# Side-chain recognition between a minibinder and a phosphopantetheine attachment site

The target was a phosphopantetheine attachment site from Actinomycetes, possibly one domain of a larger protein: MGCEISVSDASNEVVEVVAREMGKILTAPPLGSSDDFFLCGGDSLRAVELISRITSRYQPVTSEGESALGSELLLAIFDEATPRGIAAIVERHIEARNH

The starting design was a helical minibinder of 88 residues: SPERARRILKAVRKILKDHVPELVRNGRLSGESERKLREFFGSREGQEAVPNLRKLRAVRKSYAFSEREKIAAVKLVDLAEEFAEASQ

The predicted pose of the binder on its target:
Amino acid sequence: MGCEISVSDASNEVVEVVAREMGKILTAPPLGSSDDFFLCGGDSLRAVELISRITSRYQPVTSEGESALGSELLLAIFDEATPRGIAAIVERHIEARNH
Amino acid sequence: SPERARRILKAVRKILKDHVPELVRNGRLSGESERKLREFFGSREGQEAVPNLRKLRAVRKSYAFSEREKIAAVKLVDLAEEFAEASQ
């Protein structure tokens, strides 16, 4: 069975979501997986909004006012803010939660 | 110009990467870190970066960040504004 029907690895799905969210914030099409959010028109305000949207989507509210995902994204996004880079962080948090 | 805007953005990213973790971890910057920030924000490049950095105060309204992170980011912005103003 060479099944192609339902399988993409989870980081590909997350990459596509992050790329789309970045595009929404920048009023643009989804970014390429290696496109830097800041070089595509982002700034600190839009970065904070992006982190908030990604965190809201991928970290269920179980404790108000704190997010391990949000904290890691804040520290990382100012180094390399690409859909691939952000998605890798999100995937690690998803896998740690589900092990 | 686009080139200048990119250079300013790069400077902001480096300042945040170099100093936010220390502020989150320790609640304050070392004397060396403060000297580096004072030198940078006293420069023309540093003063031009303040408007972008000021936008980071938006973290205060987000549930994505801990109180320690909110305090650290706001303190960095406050220091940036203070140092830029003192050099004028």
């Amino acid at each position: 069975m060479g099944c192609e029907i339902s399988v993409s690895d989870a980081s590909n799905e997350v990459v596509e979501v992050v790329a789309r969210e970045m595009g929404k914030i920048l009023t643009a099409p989804p970014l390429g997986s290696s496109d830097d959010f800041f070089l595509c028109g982002g700034d600190s305000l839009r970065a904070v909004e992006l982190i908030s949207r990604i965190t809201s989507r991928y970290q269920p509210v179980t404790s108000e006012g704190e997010s391990a995902l949000g904290s890691e994204l804040l520290l990382a996004i100012f180094d390399e803010a690409t859909p691939r880079g952000i998605a890798a962080i999100v995937e690690r948090h998803i896998e740690a939660r589900n092990h | 110009s686009p080139e200048r805007a990119r250079r300013i953005l790069k400077a902001v990213r480096k300042i945040l990467k170099d100093h936010v973790p220390e502020l989150v971890r320790n609640g304050r910057l070392s004397g060396e870190s403060e000297r580096k920030l004072r030198e940078f924000f006293g420069s023309r490049e540093g003063q031009e970066a303040v408007p972008n950095l000021r936008k980071l105060r938006a973290v205060r309204k987000s549930y994505a960040f801990s109180e320690r992170e909110k305090i650290a980011a706001v303190k960095l912005v406050d220091l940036a504004e203070e140092f830029a103003e003192a050099s004028q």

The site was built mostly from helices. Target residues Phe38, Leu45, Val48, Ile51, Leu74, Leu75 and Phe78 supplied nonpolar surface, Asp36, Asp43 and Asp79 supplied negative charge, and Ser44, Ser52 and Ser71 offered hydrogen bonds. The binder met them with helices 1 and 3, the loop after helix 3, and one residue of helix 4.

All structures and binding effects described here are model predictions, and experiments might show something different. Each variant was made from, and compared with, the best design up to that point, called the baseline.

## K55E

The first change reversed the charge of binder Lys55, a helix 3 residue that formed a salt bridge with target Asp43 and lay against target Leu45. The modelled interface deteriorated, and lysine was retained.

The variant could not be placed reliably on the target, so no new contacts could be assigned. Glutamate would probably have faced the carboxylate of Asp43, turning an attraction into a repulsion.

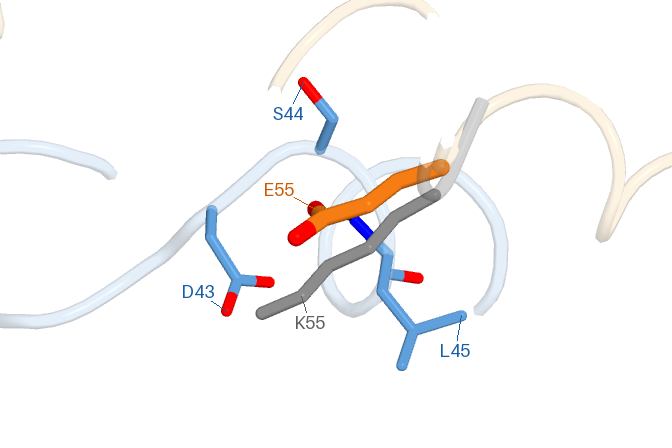
K55E is shown beside target Asp43, Ser44 and Leu45, with the old side chain in gray, the new one in orange and the target residues in blue. Dashes in these pictures mark polar contacts in a single prediction; the text follows the consensus of the predictions, so the two can differ.

## K17R

On helix 1, binder Lys17 rested against target Asp79 and paired with its charge. Exchanging it for arginine left the modelled interface essentially unchanged, and the baseline stood.

Arg17 made the same contact and the same salt bridge. Either cation apparently served here, with no evident advantage from the broader guanidinium group.

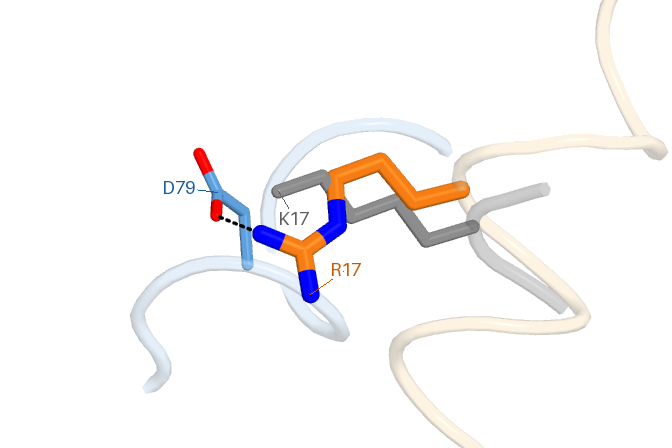
K17R is shown next to target Asp79.

## A64W

Binder Ala64, in the loop after helix 3, touched target Thr55. With tryptophan in its place, the modelled interface deteriorated sharply.

No dependable binding arrangement emerged. Since a methyl group already reached the target from this position, a likely explanation is that the indole ring could not fit without displacing the loop.

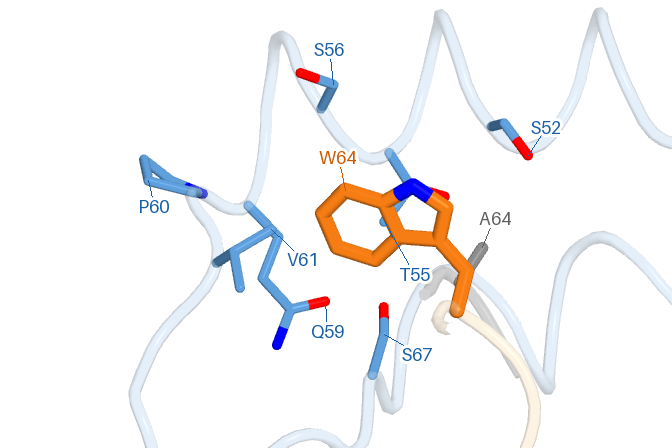
A64W is shown among target Ser52, Thr55, Ser56, Gln59, Pro60, Val61 and Ser67.

## A64I

The next variant replaced the same alanine, beside target Thr55, with isoleucine. A large deterioration of the modelled interface followed.

The binder's position was again uncertain. Isoleucine is smaller than tryptophan, but it branches at the beta carbon, and that bulk close to the backbone may have crowded the contact.

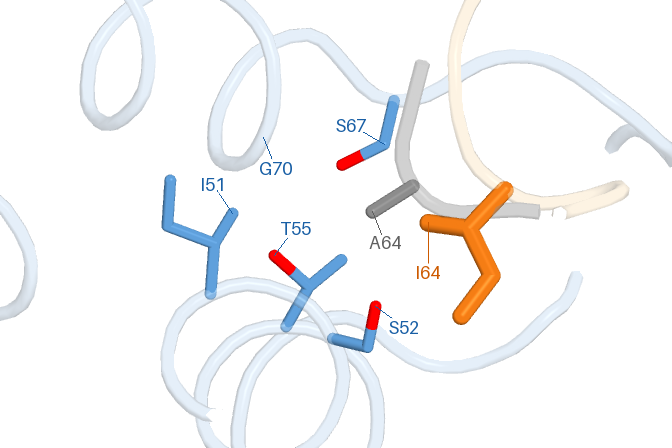
The A64I variant is laid onto the baseline pose, near target Ile51, Ser52, Thr55, Ser67 and Gly70.

## N52K

Binder Asn52, on helix 3, was hydrogen-bonded to both the backbone and the hydroxyl of target Ser44, and its own backbone also bonded to that serine. The modelled interface deteriorated when it became lysine.

The prediction was too uncertain to show what Lys52 touched. Asparagine can both donate and accept hydrogen bonds through its side chain, whereas lysine can only donate, so loss of an acceptor for Ser44 is a plausible cause.

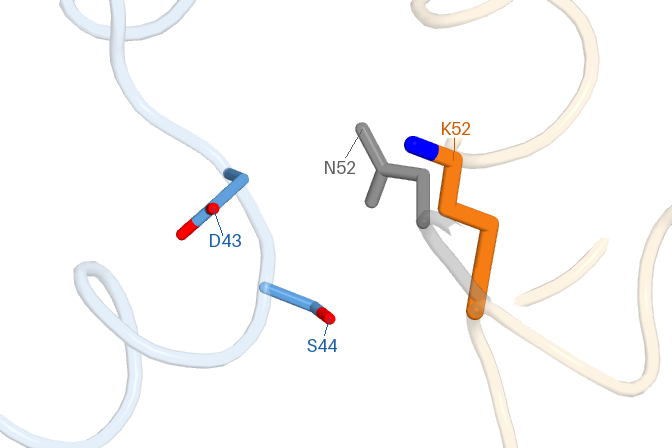
N52K is shown with target Asp43 and Ser44.

## A64L

Leucine was next substituted for binder Ala64, the loop's contact with target Thr55. The modelled interface deteriorated greatly, and alanine stayed.

This variant also lacked a reliable placement. Leucine branches one carbon farther out than isoleucine, so beta branching alone could not account for the results at this position. Added volume was the feature these three replacements shared.

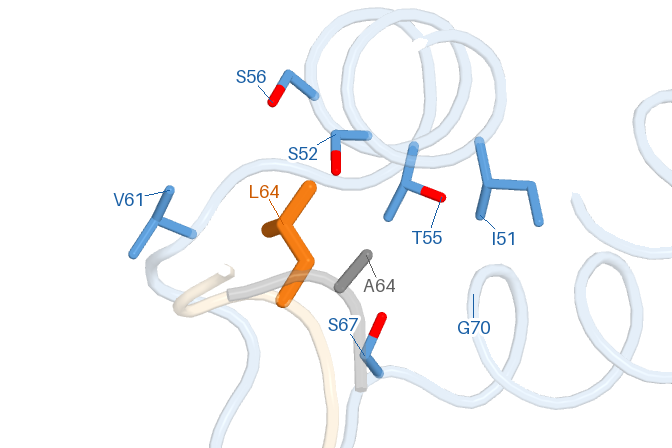
A64L is shown among target Ile51, Ser52, Thr55, Ser56, Val61, Ser67 and Gly70.

## R13V

Binder Arg13, on helix 1, formed a salt bridge with target Asp36, lay against target Phe78 and hydrogen-bonded to the Phe78 backbone. Changing it to valine caused a severe deterioration of the modelled interface.

No trustworthy complex was obtained. Arginine combines a long aliphatic stem with a charged, hydrogen-donating tip. Valine has neither the reach nor the polar group, and probably gave up several interactions at once.

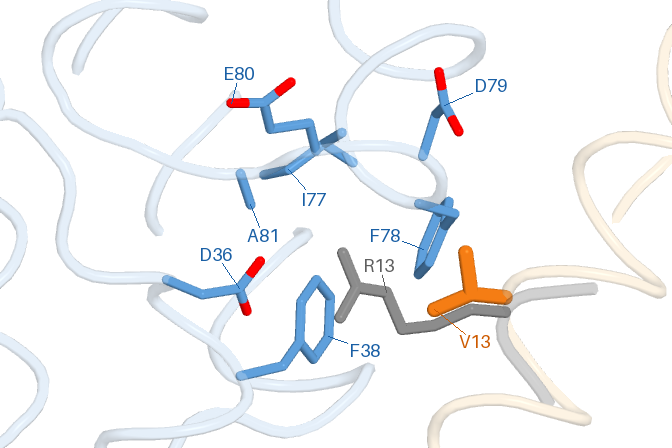
The R13V variant is laid onto the baseline pose, with target Asp36, Phe38 and Ile77 through Ala81 drawn.

## L9G

One turn earlier on helix 1, binder Leu9 leaned on target Phe38. When glycine replaced it, the modelled interface deteriorated, leaving the starting design as the baseline.

The variant's contacts could not be established with confidence. Glycine has no side chain to cover the aromatic ring and also tends to destabilize helices, and either effect could have contributed.

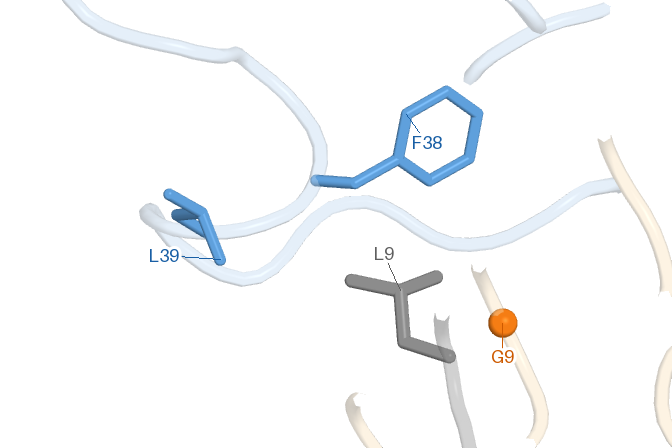
L9G is shown beside target Phe38 and Leu39.

## N52E

Binder Asn52, the hydrogen-bonding partner of target Ser44, was changed to glutamate. The modelled interface improved, and N52E was carried forward.

Glu52 bonded to the backbone and hydroxyl of Ser44 and also fitted closely against that residue. A carboxylate is a strong acceptor, well suited to a backbone NH and a neighboring hydroxyl, which may explain why glutamate helped where lysine had hurt. Although target Asp43 lay next door, local hydrogen bonding seemed to matter more than the nearby negative charge.

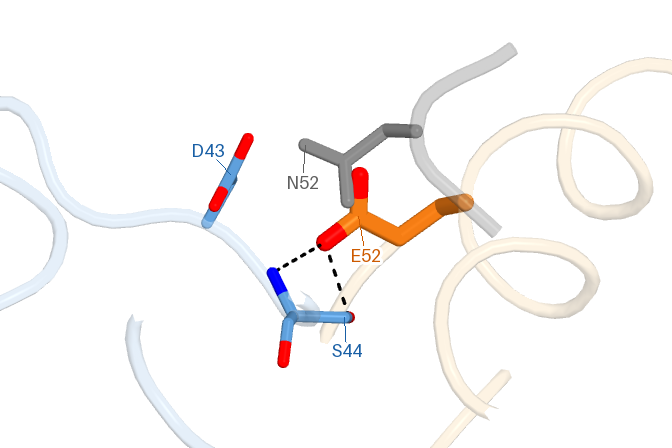
N52E is shown with target Asp43 and Ser44.

## L56H

In the new baseline, binder Leu56 on helix 3 sat against target Ser44; in the starting design it had touched target Phe78. With histidine at this position, the modelled interface deteriorated steeply.

The binder no longer had a well-defined position. Leucine probably filled a largely nonpolar space between the partners, where a flat, polar imidazole would fit poorly and might lose water without gaining hydrogen bonds.

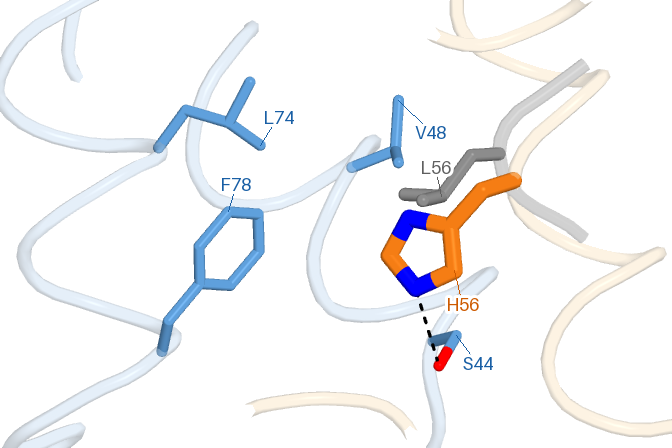
L56H is shown among target Ser44, Val48, Leu74 and Phe78.

## A64S

Serine added just a hydroxyl to binder Ala64, which still touched target Thr55. The modelled interface deteriorated by a wide margin.

Ser64 kept the contact with Thr55, so the contacts did not explain the loss. Partial burial of an unsatisfied hydroxyl is one possibility. Together with the larger replacements, the result suggested that this position needed to be nonpolar as well as small.

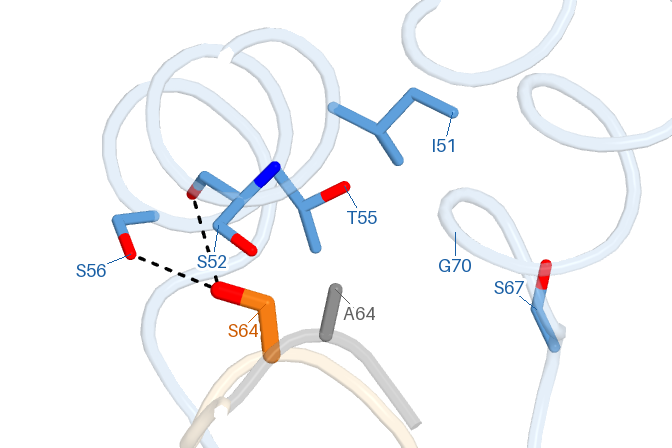
A64S is shown among target Ile51, Ser52, Thr55, Ser56, Ser67 and Gly70.

## L9R

Arginine took the place of binder Leu9, the helix 1 contact with target Phe38. The result was an improved modelled interface, and the baseline became L9R+N52E.

Arg9 lay against both Phe38 and Phe78 of the target, while binder Leu16 gained a contact with target Leu74. Arginine's methylene chain and flat guanidinium group can both sit against aromatic rings. Given the loss with glycine, the position appeared to reward reach and contact area, and the target's acidic surroundings may also have suited a cation.

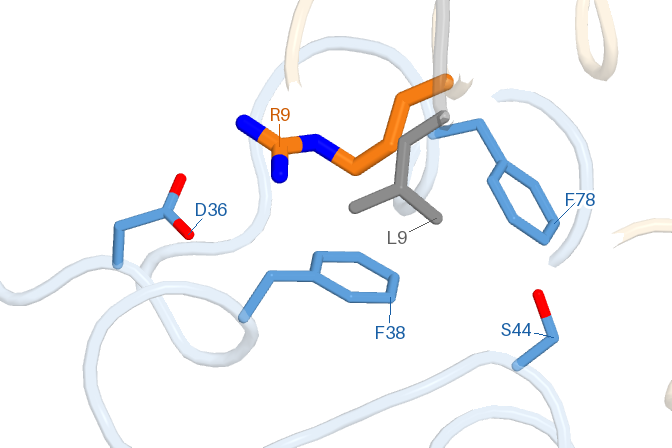
L9R is shown with target Asp36, Phe38, Ser44 and Phe78.

## L16A

Binder Leu16, on helix 1, now spanned target Leu74 and Phe78. On trimming it to alanine, the modelled interface deteriorated, so leucine was kept.

Ala16 touched only Phe78, and the binder shifted on the target. Binder Arg9 left both phenylalanines for target Asp43, and binder Val12 lost Phe78. Binder Arg13 gained a salt bridge with target Asp36 and a contact with target Phe38, but these evidently did not compensate. The leucine probably helped hold helix 1 in register over the nonpolar patch.

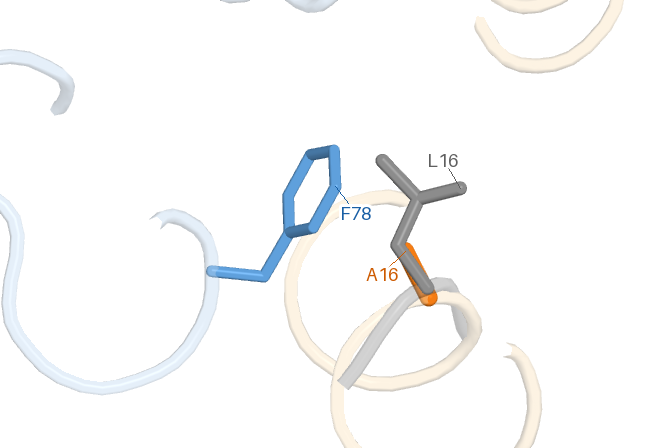
L16A is shown beside target Phe78, with the old binder laid onto the new pose.

## E52K

This change reversed the charge of binder Glu52, which hydrogen-bonded to target Ser44 through its side chain and its backbone. The modelled interface deteriorated sharply.

Lys52 retained only the bond made by its own backbone. That loss supported the earlier inference that Ser44 needed a side-chain acceptor, which asparagine and glutamate could supply and lysine could not. No salt bridge with target Asp43 appeared in exchange.

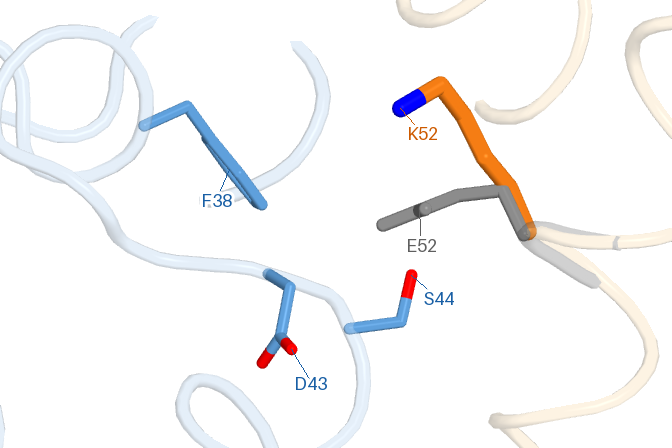
E52K is shown with target Phe38, Asp43 and Ser44.

## V12Y

Binder Val12, a helix 1 residue in contact with target Phe78, was enlarged to tyrosine. A large deterioration of the modelled interface resulted.

Tyr12 still touched Phe78 and reached across to contact and hydrogen-bond with target Ser44. Binder Lys17 also regained its salt bridge with target Asp79. However, binder Arg9 lost target Phe38, and binder Arg13 no longer lay against Phe78 or Asp79. The ring seemed to make its own contacts at the expense of its neighbors' packing.

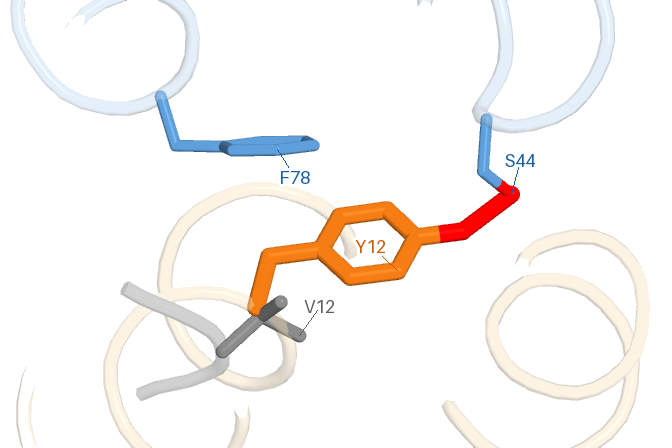
V12Y is shown beside target Ser44 and Phe78.

## A58L

On helix 3, binder Ala58 met target Val48. When leucine was substituted, the modelled interface deteriorated greatly, and the baseline remained L9R+N52E.

Leu58 touched target Leu45 instead of Val48, and the backbone of binder Ala64 gained a hydrogen bond to target Ser67. These contacts did not readily explain so large a loss. The longer side chain may have been unable to occupy alanine's space, disturbing the close approach of helix 3.

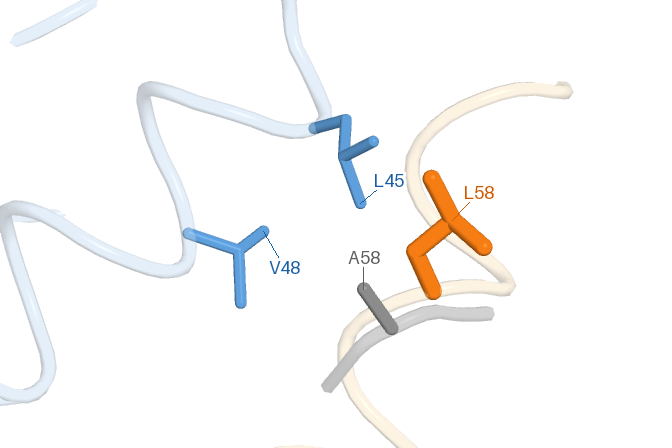
A58L is shown with target Leu45 and Val48.

## Y63P

Binder Tyr63, in the loop after helix 3, made no persistent contact with the target. With proline there, the modelled interface improved, and Y63P joined the baseline.

Pro63 only grazed target Ser52, but the backbone of the adjacent Ala64 gained a hydrogen bond to target Ser67. Proline restricts backbone rotation and may have held the loop in a shape suited to the target. The same bond had appeared with A58L, so its presence alone did not ensure a better design.

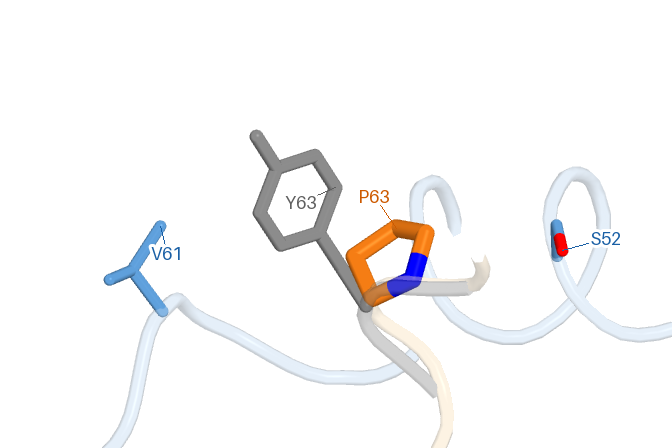
Y63P is shown near target Ser52 and Val61.

## F41M

Binder Phe41, on helix 2, had no lasting contact with the target and was changed to methionine. The modelled interface held about level, and the change was not carried forward.

Met41 likewise stayed clear of the target. The bond from the binder's Ala64 backbone to target Ser67 disappeared at little apparent cost, another hint that it was not the main benefit of Pro63.

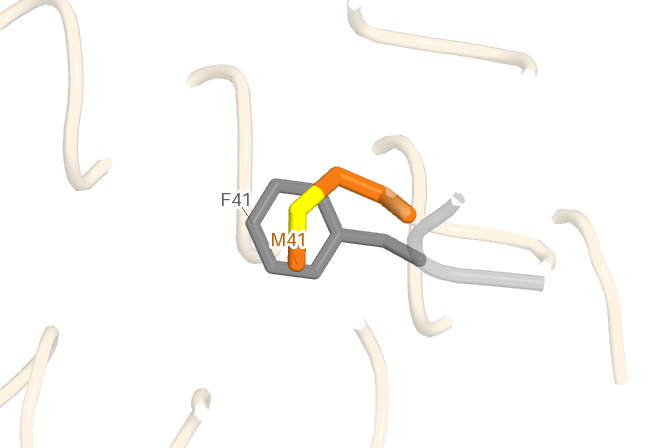
F41M is shown with no target residue near enough to be drawn.

## L9R+N52E+Y63P

The best design in the series carried these three changes: SPERARRIRKAVRKILKDHVPELVRNGRLSGESERKLREFFGSREGQEAVPELRKLRAVRKSPAFSEREKIAAVKLVDLAEEFAEASQ

Its modelled interface was greatly improved over that of the starting design and was predicted with confidence. On binder helix 1, Arg9, Val12, Arg13 and Leu16 surrounded target Phe78. Arg9 now formed the salt bridge with target Asp36, while Arg13 touched target Asp79 and hydrogen-bonded to the backbone of target Leu75.

On helix 3, Glu52 bonded to target Ser44, Lys55 paired with target Asp43, Leu56 bridged target Ser44 and Phe78, and Ala58 and Val59 met target Val48. In the following loop, Ala64 contacted target Ile51, Thr55 and Ser67, and Phe65 covered target Ile51, Gly70 and Leu74. Binder Ser62 and Glu69 hydrogen-bonded to target Ser52 and Ser71, respectively.

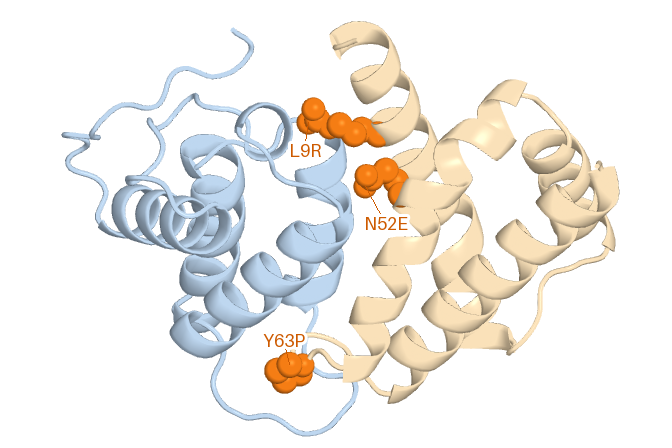
The whole final complex is shown with the target in pale blue, the binder in pale orange and the side chains changed by L9R+N52E+Y63P as orange spheres.

## What this target wants from a binder

Around target Phe38, Leu74 and Phe78, the predictions favored a helix bearing arginines at binder positions 9 and 13, a compact valine at 12 and a leucine at 16. Cutting back the side chain at 9, 13 or 16 was unfavorable, as was tyrosine at 12. Lysine and arginine served about equally at 17.

Near target Asp43 and Ser44, they favored a hydrogen-bond acceptor at binder position 52, with glutamate the best of those tried, a positive charge at 55 and nonpolar leucine at 56. Lysine at 52, glutamate at 55 and histidine at 56 were the choices to avoid. Charge appeared best matched to each residue's immediate partner, even on an acidic surface.

Against target Val48 and Thr55, the predictions favored alanine at binder positions 58 and 64. Added bulk was heavily penalized at both, and so was a single hydroxyl at 64. Beside that close contact they favored proline at 63, probably for the shape it gave the loop.